Tuning a nanobody against an archaeal DUF167 protein

A site that mixes exposed hydrocarbon with charges and hydrogen-bonding groups poses a double problem: a binder must cover the greasy parts while compensating the polar parts for the water they lose. The target here, a DUF167 domain-containing protein from Archaea, offered such a site, a stretch of strands beside a polar loop. Every structure and change in binding described below came from computation, not measurement.

Target sequence: MRLKIKIHPSSSQEKILKISECEFEVWIKEKPIDGKANDSLEKFLKNYFKSKVKVIHGFTSRNKIVEVED

Starting nanobody: QVQLQESGGGLVQAGGSLRLSCAASGNIFSIYDMGWYRQAPGKEREFVAAIFSGGSTDYADSVKGRFTISRDNAKNTVYLQMNSLKPEDTAVYYCASIDTGYWGQGTQVTVSS

In silico complex, binder last:
Amino acid sequence: MRLKIKIHPSSSQEKILKISECEFEVWIKEKPIDGKANDSLEKFLKNYFKSKVKVIHGFTSRNKIVEVED
Amino acid sequence: QVQLQESGGGLVQAGGSLRLSCAASGNIFSIYDMGWYRQAPGKEREFVAAIFSGGSTDYADSVKGRFTISRDNAKNTVYLQMNSLKPEDTAVYYCASIDTGYWGQGTQVTVSS
Repeated sequence: MRLKIKIHPSSSQEKILKISECEFEVWIKEKPIDGKANDSLEKFLKNYFKSKVKVIHGFTSRNKIVEVED
Repeated sequence: QVQLQESGGGLVQAGGSLRLSCAASGNIFSIYDMGWYRQAPGKEREFVAAIFSGGSTDYADSVKGRFTISRDNAKNTVYLQMNSLKPEDTAVYYCASIDTGYWGQGTQVTVSS
């Protein structure tokens, strides 16, 4: 299942908002330059969806596409 | 169950100001983090601003310095003060409860040139 994710980096909080069935916004603490934002996002979404999550597009963008395994 | 109701929209000249309100009712003790989104005709809904329970805020780059999100906990109401309005701010504005995922019905803001 593929989801559109917009990240809000450098946040004081880790939060999520469902926009639609396939679209979410996620606040993460990591800074955009840290290089660890994708790993942090994947870990956060793995816990949220209870499934493996991988960033597949937008590795350096705030607008990403992720694959959520069945 | 939470209901969110926006108000304060309307028609305003470019350069003008509006203050939007989002009143929460129902099981409001589960509502801590709030946001504003907007959707212009033919466009996707986009983030405007967020306020978190600790008082920290986040803004879209397009509204920084012009819009201010604030909260009155006694009234269970979140506000969006919109100054220096531009025609591109024309949209339906929605409030949302972050994490819990409740959405309001929206209020129309129209900025004329």

Numbering runs sequentially along each chain, not by an antibody scheme. In the starting model, the binder's framework residues Y37 and W103 covered target L17 and I19, and its F47 lay against target H8 and W27. From the binder's CDR loops, D33 and D99 formed salt bridges with target K15, while F52 and I98 touched both that lysine and target W27. Each design was made from the best so far, called the incumbent, and compared with it.

The first design, S56T, made the predicted interaction neither stronger nor weaker than at the start. In CDR2, binder S56 had hydrogen-bonded to target S12 in the loop. Threonine, which keeps the hydroxyl and adds a methyl group, preserved the bond and also rested against that serine. The extra contact brought no evident benefit, and the starting sequence remained the incumbent.

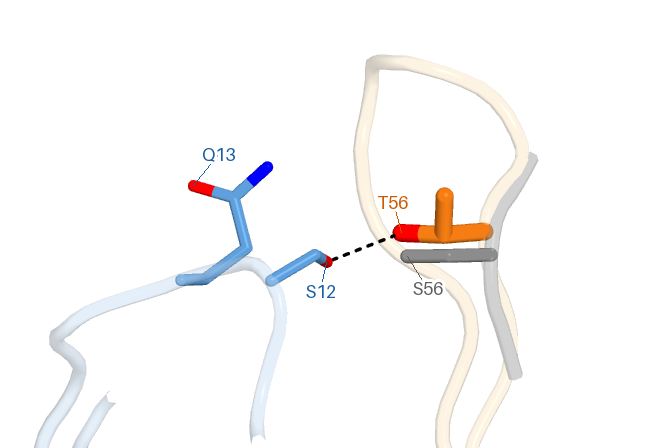
Binder edit S56T, with the old side chain in gray, the new one in orange, and target S12 and Q13 in blue. The close-ups each come from a single predicted structure, whose polar contacts are dashed; the text counts only contacts that most of the models share.

In this binder, D99Q boosted predicted binding. The CDR3 aspartate had lain against target K15 and hydrogen-bonded to the backbone of target I16 through both its own backbone and its side chain. Glutamine kept all of this but gave up the salt bridge to the lysine. A plausible reading is that a longer, neutral amide suited the strand's backbone better and cost less to remove from water. D99Q was carried forward.

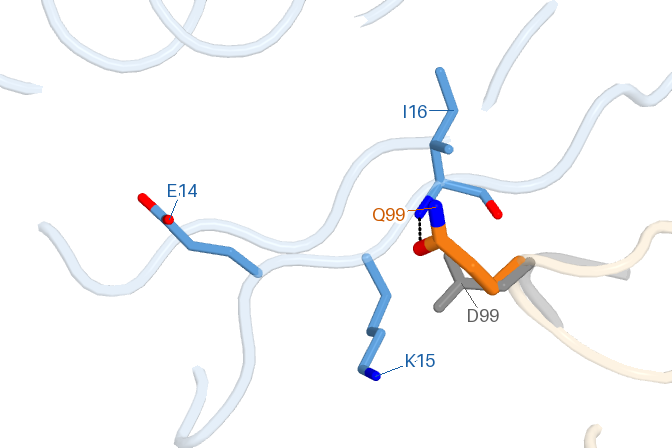
Binder edit D99Q beside target E14, K15 and I16.

The Q99L variant's modelled grip was far looser than the incumbent's. Leucine is close to glutamine in size, but its side chain cannot hydrogen-bond to the backbone of target I16. That loss may have been the cause, although no reliable bound structure emerged to confirm it. Glutamine stayed.

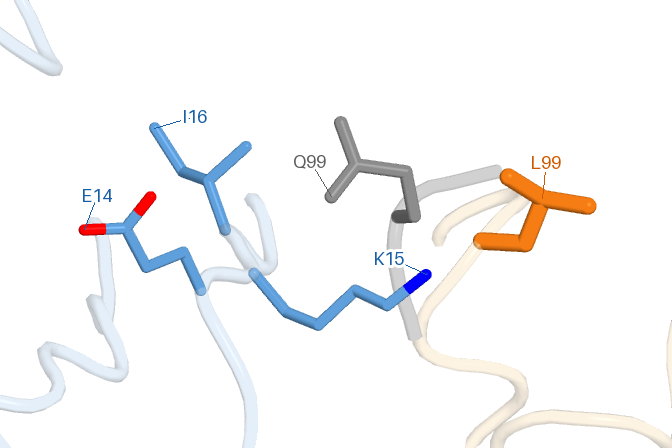
Binder edit Q99L near target E14, K15 and I16.

Relative to the incumbent, S56T/D58T/I98V made the computed interaction much weaker. Binder D58 in CDR2 had hydrogen-bonded to target W27, and binder I98 in CDR3 had pressed against target K15 and W27. Both replacements shortened the reach toward that tryptophan. S56T had been harmless earlier, which casts suspicion on the other edits, but they were not separated and the variant's placement was uncertain. None was kept.

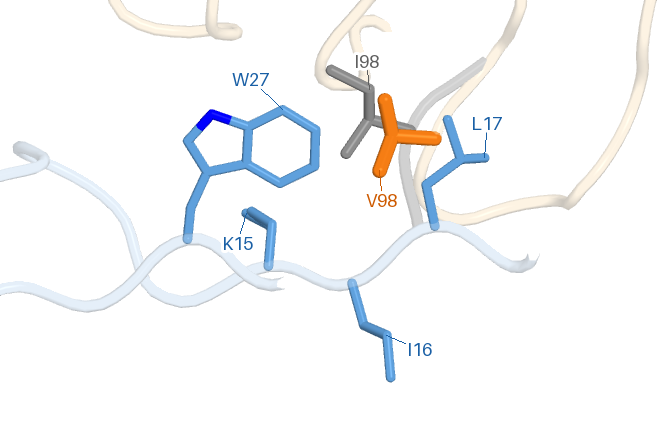
Binder edit I98V, overlaid on the earlier design's pose, with target K15, I16, L17 and W27.

F52Y/S56N/Q99R was predicted to reduce binding sharply. Binder F52 in CDR2 had nestled against target Q13, K15 and W27, while binder S56 and Q99 had bonded to target S12 and I16, respectively. The new contacts could not be established. Arginine may have been repelled by target K15, or the tyrosine hydroxyl or the asparagine may have fitted poorly. The incumbent stood.

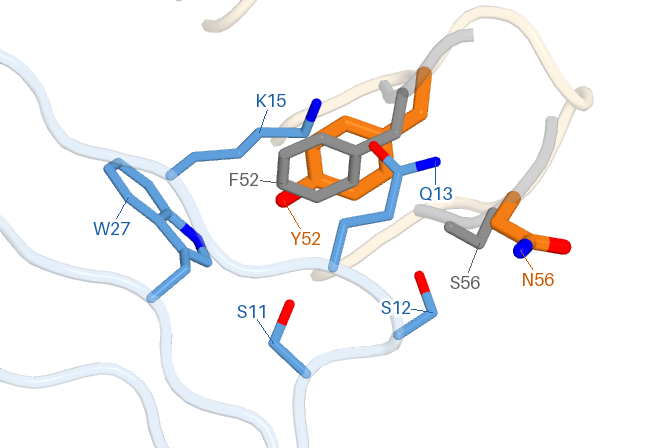
Binder edits F52Y and S56N with target S11, S12, Q13, K15 and W27.

With F52S alone, the expected grip was much looser than before, and the design was dropped. Serine removed the broad ring that had met target W27 and the long side chains of target Q13 and K15. The model settled on no dependable arrangement, but this single edit suggested that the ring's packing mattered.

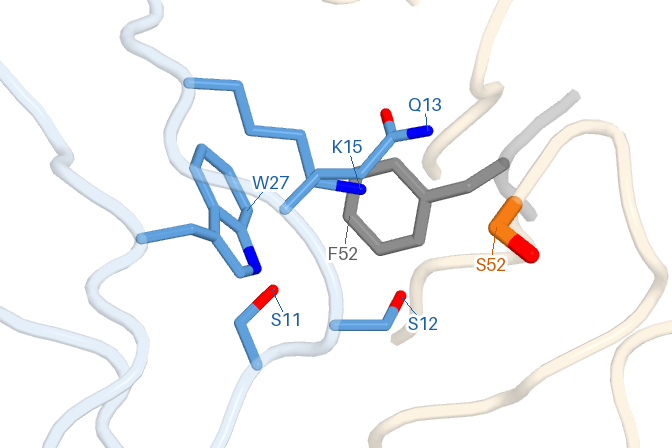
Binder edit F52S facing target Q13, K15 and W27.

Compared with the incumbent, F52D/I98D/Q99K greatly weakened the predicted interaction. It put carboxylates where hydrophobic binder side chains had covered target W27, and a lysine where binder Q99 had adjoined target K15. Burying charges and bringing like charges together are both costly, though without a trustworthy structure neither could be singled out. The edits were discarded.

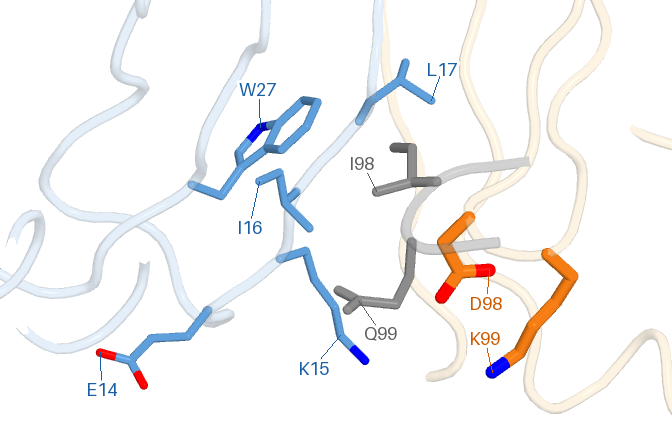
Binder edits I98D and Q99K, superimposed on the earlier design's pose, with target K15, I16, L17 and W27.

In this nanobody, D58E improved computed binding. Glutamate kept the aspartate's hydrogen bond to target W27, and it also touched and hydrogen-bonded to target S11. Since the charge was unchanged, the likely advantage was reach: an extra methylene let the side chain serve both strand and loop. Binder D33 and F52 lost their packing against target K15, yet the balance was favorable, and D58E joined D99Q in the incumbent.

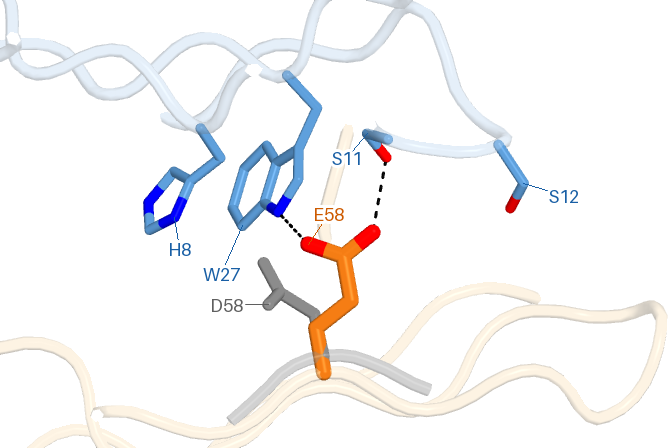
Binder edit D58E among target H8, S11, S12 and W27.

The F52P/E58D/Q99H variant's predicted hold was far looser than the incumbent's. It removed the ring lying against target Q13 and W27, undid the extension toward target S11, and replaced the amide bonded to target I16. Proline might also have distorted CDR2. No credible complex was available to distinguish these possibilities, and the design was set aside.

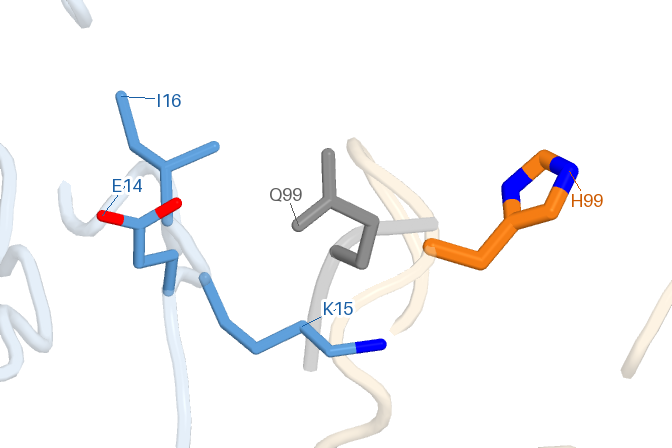
Binder edit Q99H, placed on the earlier design's pose, near target E14, K15 and I16.

Relative to the incumbent, F29D left the modelled interaction about as strong as before. Neither residue at this CDR1 position made lasting contact with the target, which probably explains why so drastic a chemical change mattered so little. Binder D33 regained its packing against target K15, but the edit was not retained.

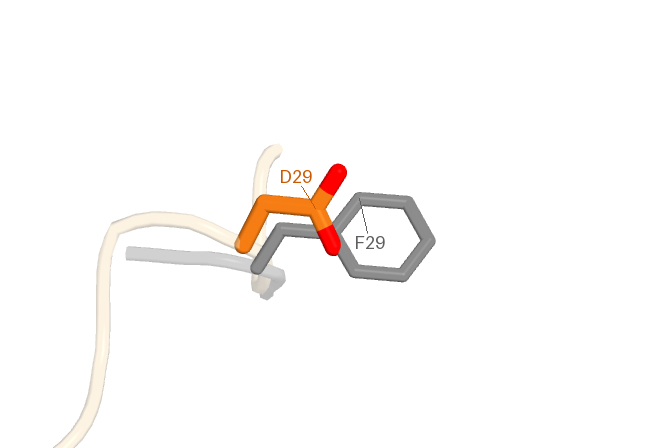
Binder edit F29D, with no target residue near enough to be drawn.

Y32N/G54D/S56T boosted the binder's predicted affinity. Position 32 in CDR1 had no persistent contact before or after. In CDR2, binder D54 gained a hydrogen bond to target Q13 that glycine had not made, and binder T56 bonded to target Q13 as well as S12. Better engagement of the loop is a reasonable inference, but no single edit can take the credit, and S56T alone had earlier been neutral. All three entered the incumbent.

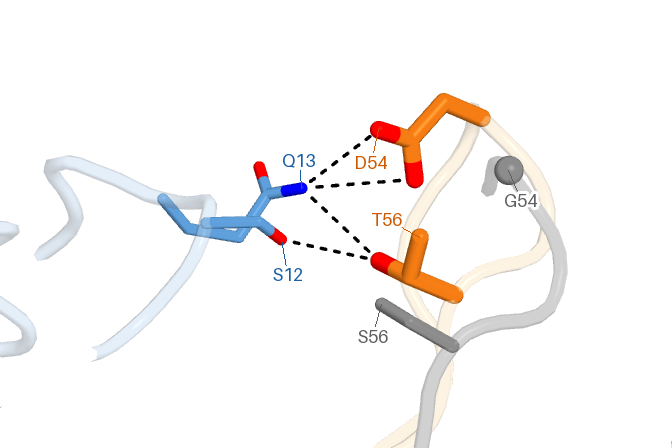
Binder edits S56T and G54D beside target S12 and Q13.

Tried on this new background, Q99L gave a much looser computed grip. Leucine kept the backbone-to-backbone hydrogen bond with target I16 but lost the one that glutamine's side chain had made to the same residue. This supported the idea that the strand needed a polar side chain here in addition to backbone pairing. Glutamine was again retained.

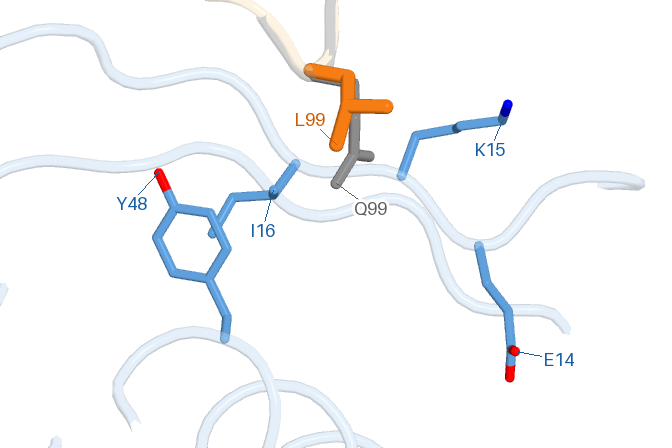
Binder edit Q99L with target E14, K15, I16 and Y48.

Against the incumbent, E58I made the predicted interaction far weaker and was rejected. Binder E58 had hydrogen-bonded to target S11 and W27, which a branched hydrocarbon cannot do. The variant could not be placed with confidence, so the loss of those bonds was a likely explanation only.

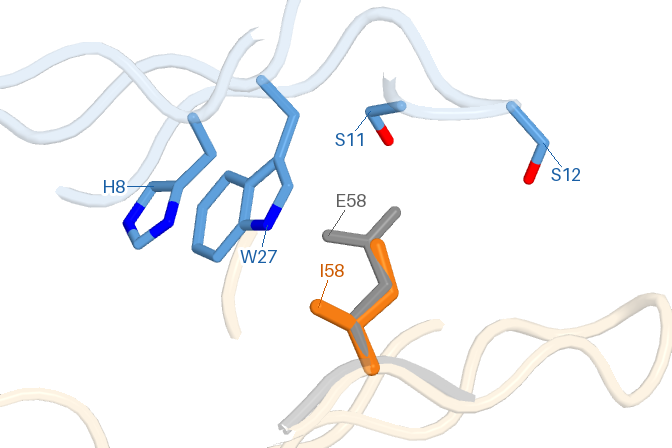
Binder edit E58I, overlaid on the earlier design's pose, with target H8, S11, S12 and W27.

In this binder, F52L/E58Y/Q99Y reduced modelled binding severely. Leucine replaced the flat ring against target Q13, K15 and W27, while bulky tyrosines replaced the flexible partners of target S11 and I16. Tyrosine can hydrogen-bond, but its rigid ring may have held the hydroxyl out of position. The bound geometry remained unresolved, and the incumbent was unchanged.

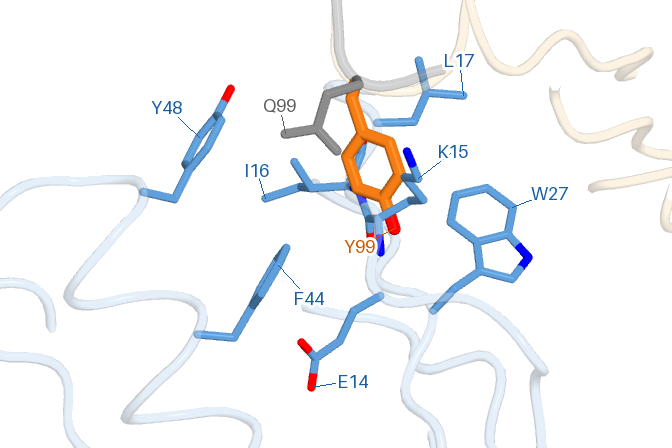
Binder edit Q99Y, laid over the earlier design's pose, near target K15, I16, W27, F44 and Y48.

The E58S variant's expected grip was far looser than before. Serine only grazed target H8 and W27, and the hydrogen bonds to target S11 and W27 disappeared. A new bond from binder D54 to target S12 did not compensate. Together with the aspartate and isoleucine results, this suggested that the position needed both length and polarity, and glutamate stayed.

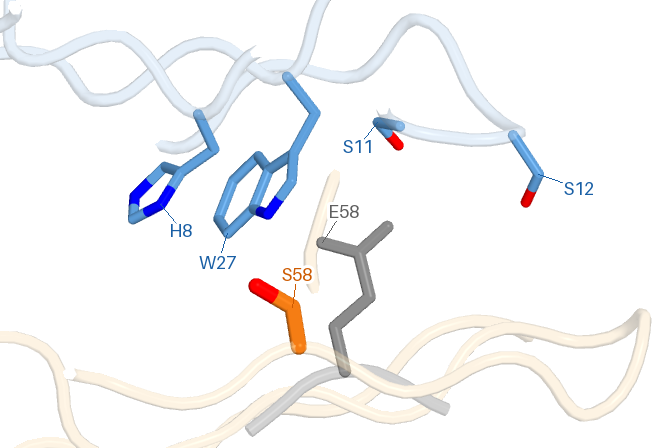
Binder edit E58S among target H8, S11, S12 and W27.

Relative to this incumbent, F52S made the computed interaction much weaker. Serine hydrogen-bonded to target K15, but the ring's packing against target Q13, K15 and W27 was gone. The effects spread: binder F47 lost its packing against target W27, and binder D54 and T56 lost their bonds to target Q13 and S12, respectively. New contacts from binder E58 to target H8 and binder I98 to target L17 did not make up the difference. The phenylalanine, which apparently helped position its neighbors, was kept.

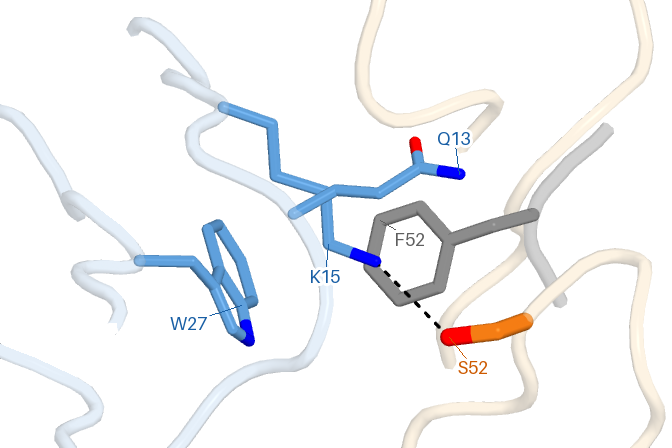
Binder edit F52S beside target Q13, K15 and W27.

D33Q/S97Y/Q99Y cut predicted binding steeply. It removed the CDR1 charge that had paired with target K15, enlarged a CDR3 serine that had only brushed target L17, and replaced the amide bonded to target I16. Lost attraction and crowding were both possible, but no reliable structure showed which applied. These edits were not carried forward.

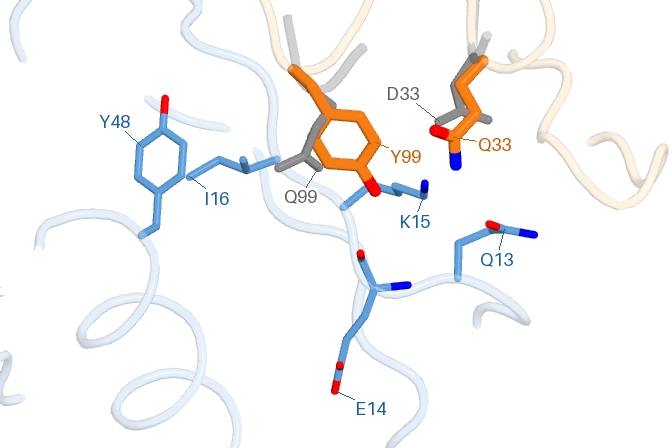
Binder edits Q99Y and D33Q, superimposed on the earlier design's pose, with target Q13, E14, K15, I16 and Y48.

The best design overall carried Y32N/G54D/S56T/D58E/D99Q. It was predicted to bind far better than the starting nanobody, with moderate confidence in its modelled interface.

Final nanobody: QVQLQESGGGLVQAGGSLRLSCAASGNIFSINDMGWYRQAPGKEREFVAAIFSDGTTEYADSVKGRFTISRDNAKNTVYLQMNSLKPEDTAVYYCASIQTGYWGQGTQVTVSS

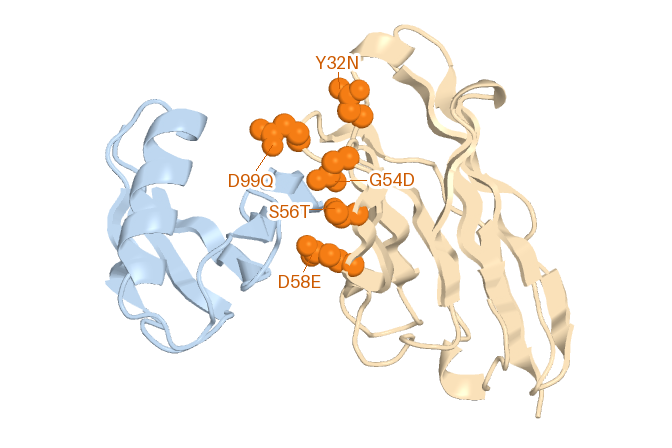
The whole final complex, with the target in pale blue, the binder in pale orange, and side chains that differ from the start as orange spheres.

For this target, the predictions favored a hydrophobic center bordered by polar side chains of suitable length. The center had phenylalanine at binder position 52, lying against target Q13, K15 and W27, with binder F47 and I98 also covering the tryptophan. Binder Y37, A96 and W103 covered target L17, and binder D33 paired with target K15. Of these binder residues, only F52 was edited alone, so the roles of the others rest mainly on modelled contacts.

At the border, the predictions favored glutamate at binder position 58, long enough to reach target S11 and W27, and glutamine at 99 to hydrogen-bond with the backbone of target I16. Aspartate at 54 and threonine at 56 suited the target loop, though their benefit appeared only jointly with Y32N. The predictions argued against shrinking binder position 52 to serine, shortening 58, or putting plain hydrocarbon at 58 or 99, and every design that changed several of positions 52, 58, 98 and 99 at once fared far worse.